A strand edge lined with greasy side chains poses a double problem for a binder. Its backbone needs hydrogen-bond partners in the right geometry, while the hydrocarbon beside it needs covering without stranding nearby charges away from water. This site on amidophosphoribosyltransferase from Rhodobacterales has that character, with isoleucines, leucines and a phenylalanine flanked by arginines.

The target sequence: MSATNPTTAQAATQTYQAPLRPMSLIGIFKGGDADRILMRNRGGDIVALVEGEPNDGLTLTEAGEGWAMVMEGATIHRLVIG

The starting minibinder, 74 residues long: SPIRQTVRRMLAIRDAAAENGATPTFYLPPGLDLDELAAEVEDDDREVPREFEDLVSPEVLDALTDIGAEILRQ

Predicted starting complex, target first:
Amino acid sequence: MSATNPTTAQAATQTYQAPLRPMSLIGIFKGGDADRILMRNRGGDIVALVEGEPNDGLTLTEAGEGWAMVMEGATIHRLVIG
Amino acid sequence: SPIRQTVRRMLAIRDAAAENGATPTFYLPPGLDLDELAAEVEDDDREVPREFEDLVSPEVLDALTDIGAEILRQ
Repeated sequence: MSATNPTTAQAATQTYQAPLRPMSLIGIFKGGDADRILMRNRGGDIVALVEGEPNDGLTLTEAGEGWAMVMEGATIHRLVIG
Repeated sequence: SPIRQTVRRMLAIRDAAAENGATPTFYLPPGLDLDELAAEVEDDDREVPREFEDLVSPEVLDALTDIGAEILRQ
């Protein structure tokens, strides 16, 4: 009795376009009236956050050298550039 | 080129932020600072790292343009 069908494991030729890095930090802009960041959200879409101003369910709470703290619901994300 | 436009916008934002005593931090290819990246994108015989190309998009350029405008109003 043949035990396996090797063709059921094949997936190598399929091209799959995944979202760009979700929850990634693109830029940190300190100075002026308020700190700002540019990031990708959970869906990979670009969002800009101004400190303390909710946008797209995200709130920039603090930004520093190469990092940002972003609140999403009850979760605090510490994002780093890189 | 979207890459060149994006890098030029980052330079403009850096210059604008410097008037307020600030230097923005951008995602950059490993081992390059912004000035080095700018030289790479303006040099015909150099290549831009592929991971940076995947990050820049018209949406990123638009967002950078908006942030630059906000900085200049301050």

At the outset, binder T25 and A27's starting residue, Y27, form backbone hydrogen bonds with target I28 and I26, and the binder's fourth helix lies across target F29, L38 and I46. Each design modifies the best so far, the incumbent. All structures and binding effects here are computed, not measured.

## Design 1: A22->L

The binder with A22->L is predicted to bind far less avidly than the incumbent. The loop alanine only grazes target K30 and G31, and with leucine there is no reliable bound arrangement. Leucine's forked end may be an awkward shape for this spot.

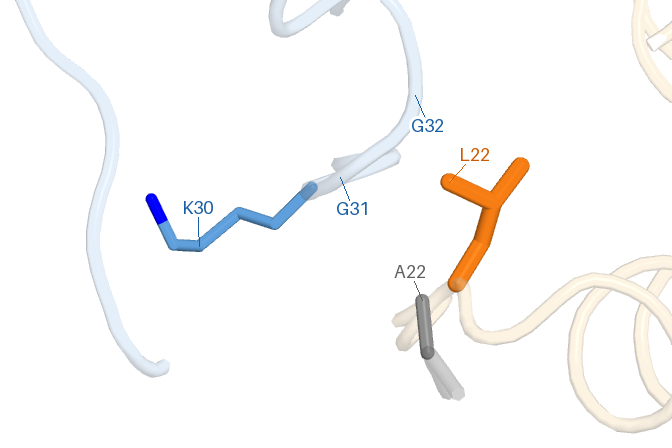
A22->L beside target K30, G31 and G32, with the old side chain gray, the new one orange and target residues blue. Only one of the repeated predictions is pictured each time, with dashes for its possible hydrogen bonds; some don't hold up in repeat predictions, and the text doesn't count them.

## Design 2: D54->S

With D54->S, predicted affinity worsens sharply. The aspartate, in the third helix, sits just within reach of target R40, while the serine version cannot be placed with confidence. Lost charge attraction may contribute, though such a faint contact hardly explains the size of the drop.

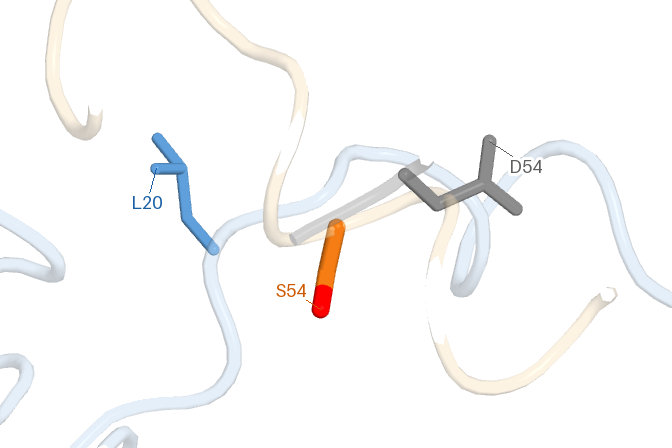
D54->S, shown with target L20.

## Design 3: N20->H and E70->W

On making N20->H and E70->W together, modelled binding goes far down. Binder N20 brushes target G32 from the first helix, and binder E70 forms a salt bridge to target R36 from the fourth. The new design finds no convincing fit. Tryptophan cannot supply that charge pair, but either replacement could be responsible.

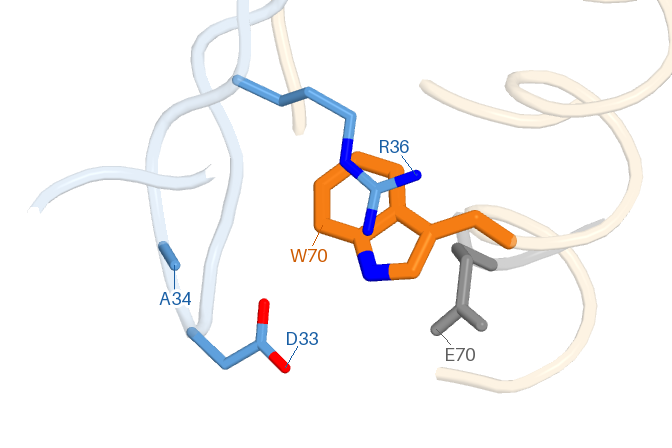
E70->W near target D33, A34 and R36.

## Design 4: E70->D

My read on the prediction for E70->D: probably a loss in affinity. The salt bridge gives way to glancing contact with target R36 and V50. Aspartate keeps the charge but is a carbon shorter, which suggests that reach matters here.

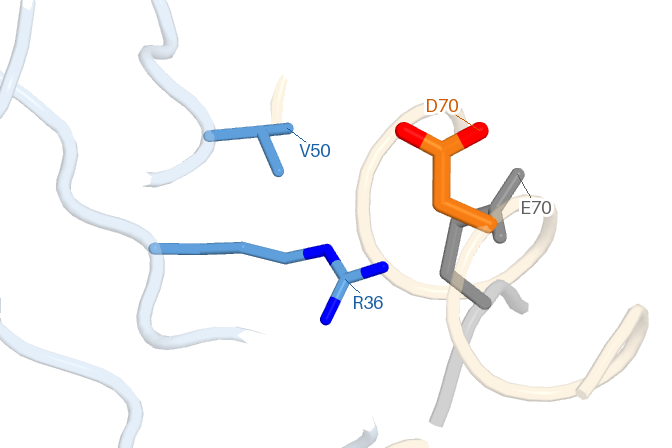
E70->D with target R36 and V50.

## Design 5: E70->M

The binder with E70->M is expected to bind much less avidly than the incumbent. Methionine has length but no charge to offer target R36, and no dependable complex emerges. In this starting arrangement, the position seems to need both, so glutamate stays.

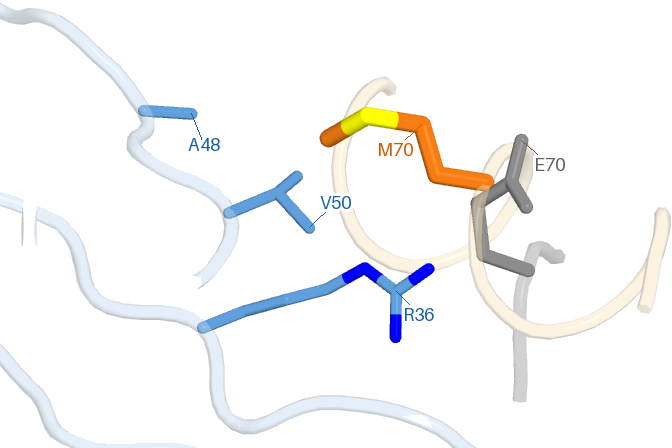
E70->M alongside target R36, A48 and V50.

## Design 6: A22->I

With A22->I, predicted affinity improves. Where alanine skims target K30 and G31, isoleucine nestles against target F29, G31 and G32. The binder shifts, and its T23 gains a backbone hydrogen bond with target K30. Unlike leucine, isoleucine branches next to the backbone, which may help seat the loop and extend the strand pairing. This becomes the incumbent.

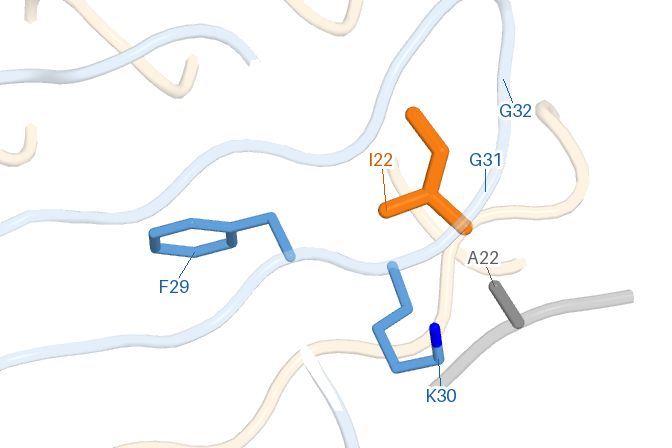
A22->I beside target F29, K30, G31 and G32.

## Design 7: I22->M

For I22->M, computed binding falls steeply. Methionine still lies against target F29 and G31 but gives up G32. Taken with the leucine result, this suggests that isoleucine's compact shape counts for more than greasiness alone. I22 is kept.

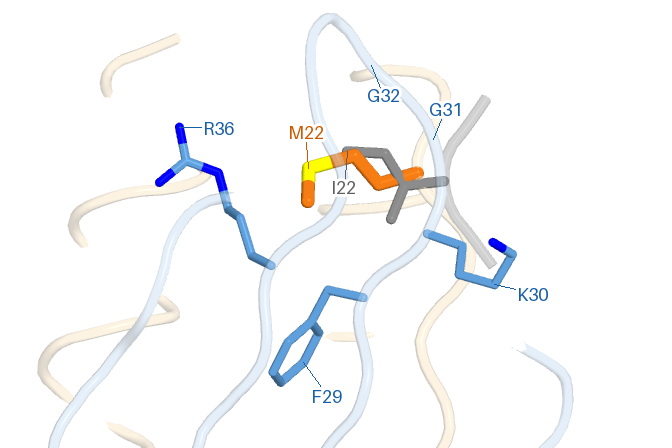
I22->M with target F29 through G32 and R36.

## Design 8: Y27->G and G68->A

I read the prediction for Y27->G with G68->A as a probable loss in affinity. At binder loop position 27, glycine keeps the backbone hydrogen bond to target I26 but loses tyrosine's packing against target I26, I81 and G82. Binder position 68, in the fourth helix, makes no lasting contact either way. Lost packing or a floppier loop is plausible, though the replacements are not separated.

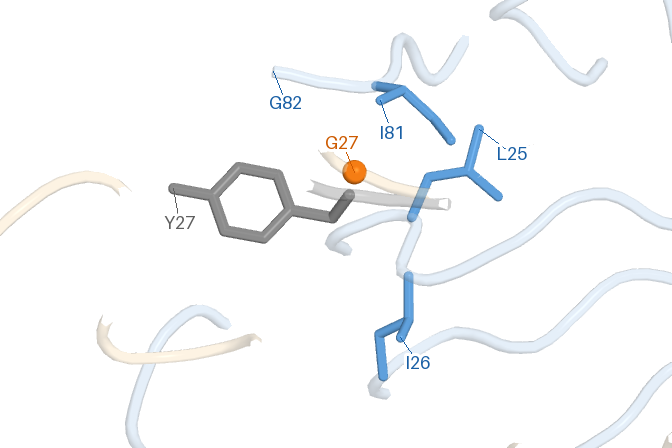
Y27->G near target L25, I26, I81 and G82.

## Design 9: A63->L

In the model, the binder with A63->L should bind far less avidly than the incumbent. Alanine rests on target L38 from the fourth helix, and leucine leaves the binder without a credible placement. The helix probably sits too close to the target for a larger side chain.

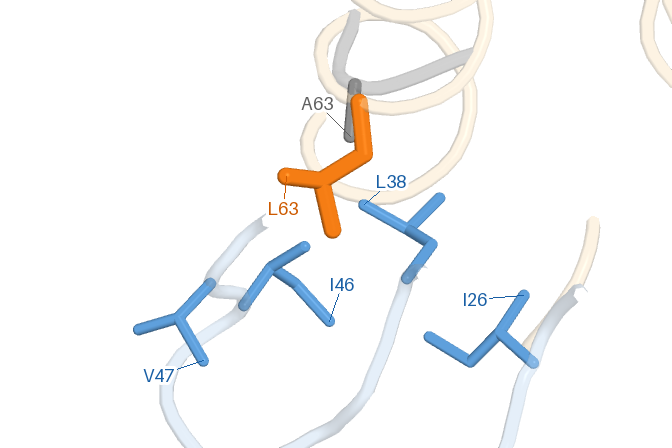
A63->L laid onto the earlier design's pose, with target I26, L38, I46 and V47.

## Design 10: L55->H and V60->G

With L55->H and V60->G, predicted affinity worsens greatly. Binder L55, in the third helix, leans on target I26, while binder V60, in the fourth, covers target I26 and I46. No trustworthy complex results. Both replacements remove greasy surface, and glycine may also loosen the helix, so the blame cannot be assigned to one.

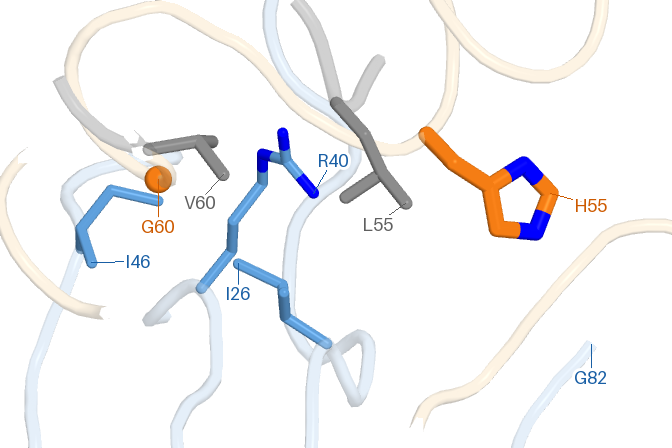
L55->H and V60->G laid onto the earlier design's pose, with target I26, R40, I46 and G82.

## Design 11: P24->Y

For P24->Y, modelled binding goes down a long way. Both residues meet target F29 from the binder's strand, but the surroundings change. Binder E59 and L64 gain packing against target I46 and F29 respectively, while binder I13 loses target F29 and binder Y27 stops packing against target I26. The large ring may force its neighbours into a poorer fit.

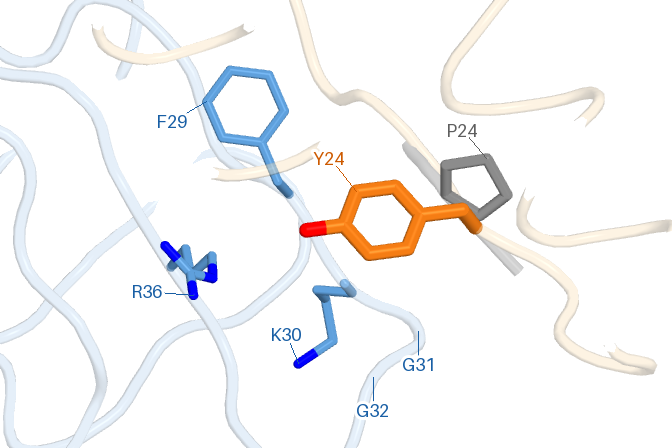
P24->Y with target F29 through G32 and R36, the old binder laid onto the new pose.

## Design 12: Y27->A

My read on the prediction for Y27->A: probably a gain in affinity. Alanine retains the backbone hydrogen bond to target I26 and the packing against target I26 and I81, letting go of G82. Binder T25 also settles against target I81. A methyl group seems enough here, perhaps letting the strand sit more snugly while keeping contact that glycine lacks. A27 joins I22 in the incumbent.

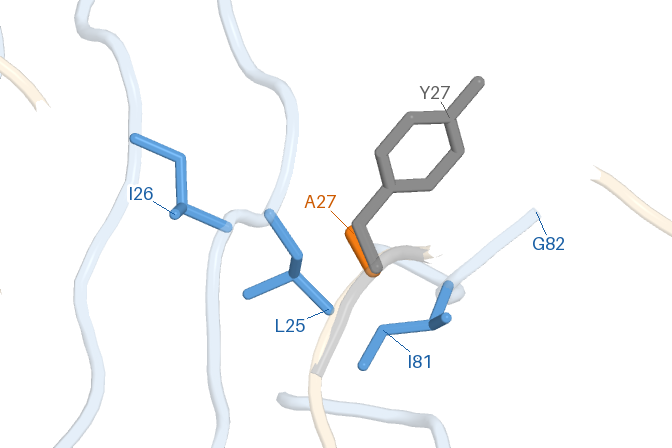
Y27->A beside target L25, I26, I81 and G82.

## Design 13: A17->L and L55->N

The binder with A17->L and L55->N is predicted to bind more avidly than the incumbent, in which neither position now holds a steady target contact. Leucine reaches from the first helix to target F29, and asparagine lightly meets target A18 and P19.

Elsewhere, binder E59 gains a salt bridge to target R40, binder A63 meets target I46, and binder I71 meets target F29. In exchange, binder I13 leaves that ring and binder V60 eases off target I26 and I46. Better cover for the ring and the new charge pair could explain the gain, but neither replacement can claim it alone. Both are carried forward.

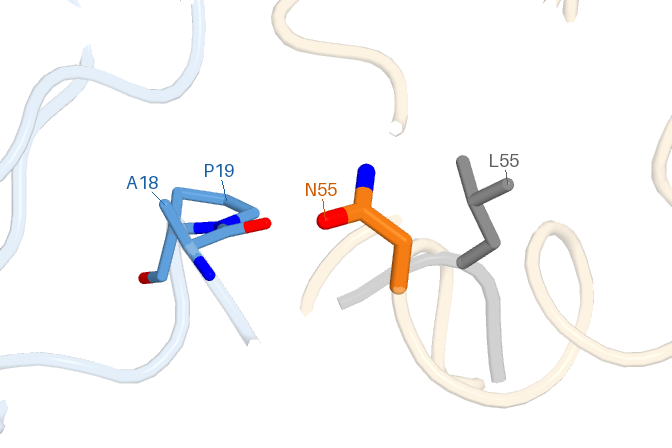
L55->N with target A18 and P19.

## Design 14: P24->V and D54->R

With P24->V and D54->R, predicted affinity is roughly maintained. Valine takes over proline's contact with target F29, although binder F26 loses its own. Binder position 54 just skims target L20 with either charge, which may be why the reversal is tolerated. The incumbent stands.

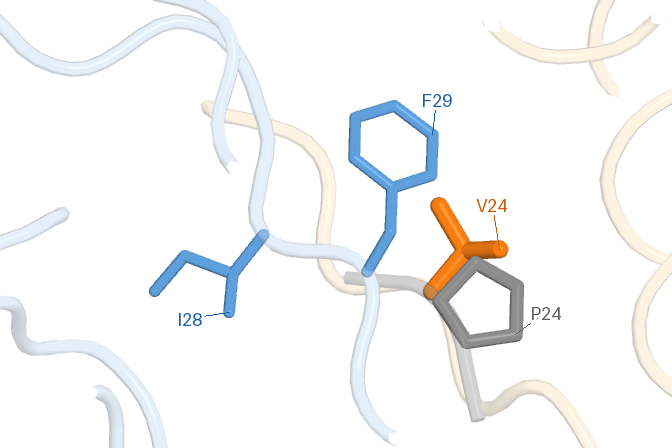
P24->V beside target I28 and F29.

## Design 15: P24->V and N55->P

For P24->V with N55->P, computed binding drops heavily. Valine still meets target F29, but proline loses asparagine's light touch on target A18 and P19. The binder shifts: its L64 gains target F29 as its F26 loses it, and its E59 parts from target R40 and I46. Since valine is tolerated in the previous design, suspicion falls on the new proline, which lacks a backbone NH and may distort the third helix.

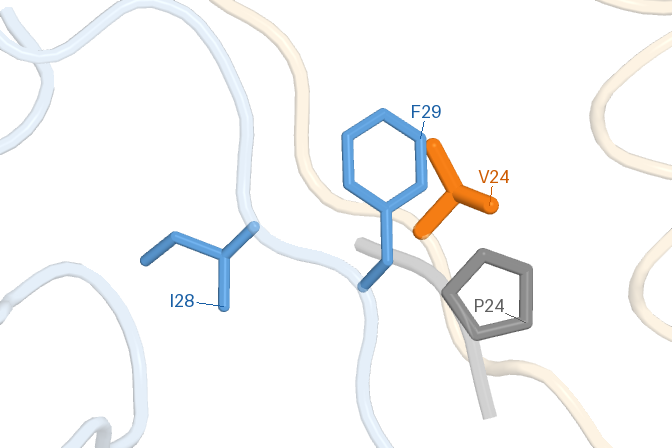
P24->V, shown with target I28 and F29.

## Design 16: L17->I and A27->G

I read the prediction for L17->I with A27->G as probably a large loss in affinity. Isoleucine still reaches target F29. Glycine keeps the backbone hydrogen bond but sheds the packing against target I26 and I81. That echoes design 8, although glycine again comes with a second replacement that may share the blame.

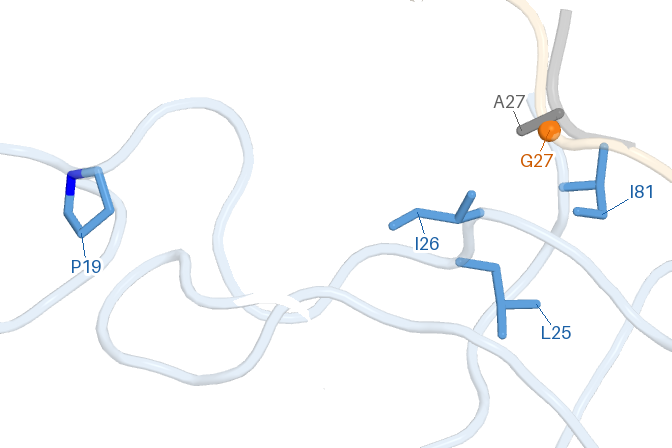
A27->G near target P19, L25, I26 and I81.

## Design 17: V60->T

The binder with V60->T is expected to bind far less avidly than the incumbent. Valine by now only grazes target I26, R40 and I46. Threonine does likewise and brushes target L20, while binder L64 gains target I26. These contacts do not explain the loss. A hydroxyl may be costly in such greasy surroundings.

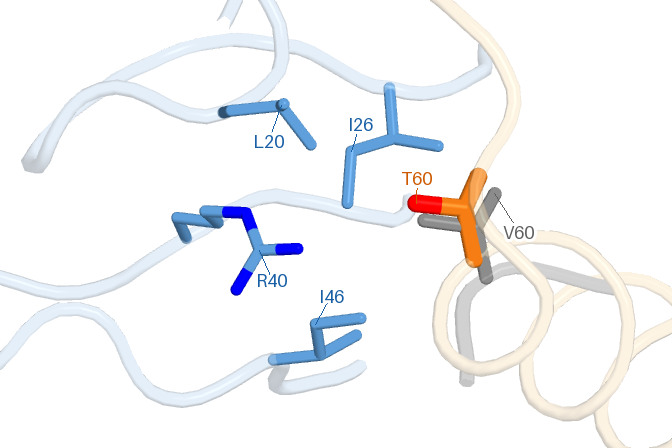
V60->T among target L20, I26, R40 and I46.

## Design 18: P24->H

With P24->H, predicted affinity worsens severely. Histidine keeps proline's contact with target F29, but binder I22 loses its hold on that ring, while binder L64 picks up target I26. As with tyrosine, an aromatic side chain here appears to crowd out other packing.

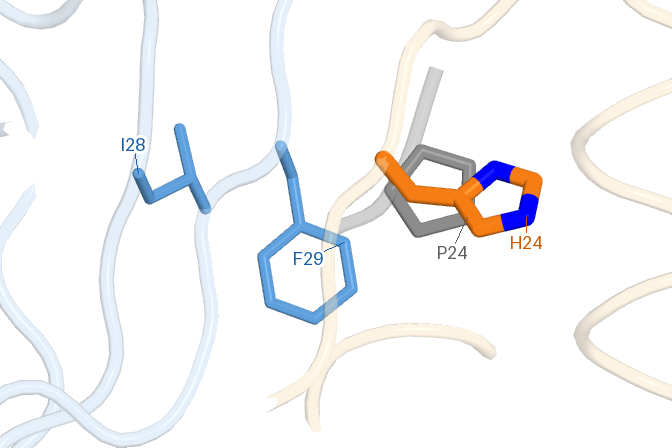
P24->H beside target I28 and F29.

## Design 19: P24->V

For P24->V alone, modelled binding stays about level. Valine rests against target F29 as proline does, and binder F26 again loses that contact. A compact side chain seems sufficient, which strengthens the case against N55->P in design 15. The incumbent keeps its proline.

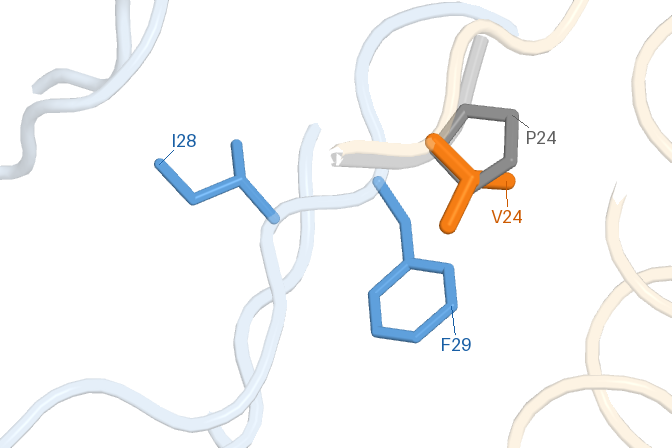
P24->V with target I28 and F29.

## What this target wants

The best design overall is design 13, which carries A17->L, A22->I, Y27->A and L55->N. It is predicted to bind far better than the start, with a confidently modelled interface.

Its sequence: SPIRQTVRRMLAIRDALAENGITPTFALPPGLDLDELAAEVEDDDREVPREFEDNVSPEVLDALTDIGAEILRQ

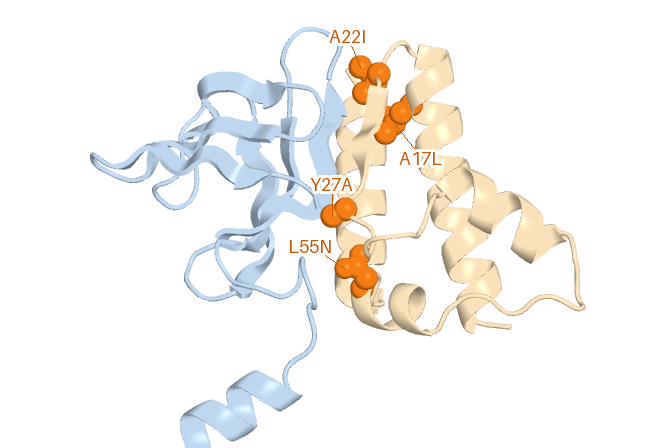
The final complex, with the target pale blue, the binder pale orange and side chains that differ from the start as orange spheres.

The predictions favor a binder that pairs backbone to backbone with the target's strand, through binder T23, T25 and A27 opposite target K30, I28 and I26. They also favor a hydrophobic collar around target F29, supplied by binder L17, I22, P24, F26, I67 and I71. Along the fourth helix, binder A63, L64 and I67 cover target L38, and binder E59 pairs with target R40.

Shape matters throughout. On the binder, the predictions prefer isoleucine at 22, compact proline or valine at 24, alanine at 27 and 63, and nonpolar valine at 60. Glutamate is preferred at 70 in the starting design, though its salt bridge is not among the final interface's main contacts.

They disfavor leucine or methionine at 22, aromatic rings at 24, extra bulk at 63, threonine at 60 and, in the starting design, serine at 54. Glycine at 27 and proline at 55 also look best avoided, although both appear only in paired replacements.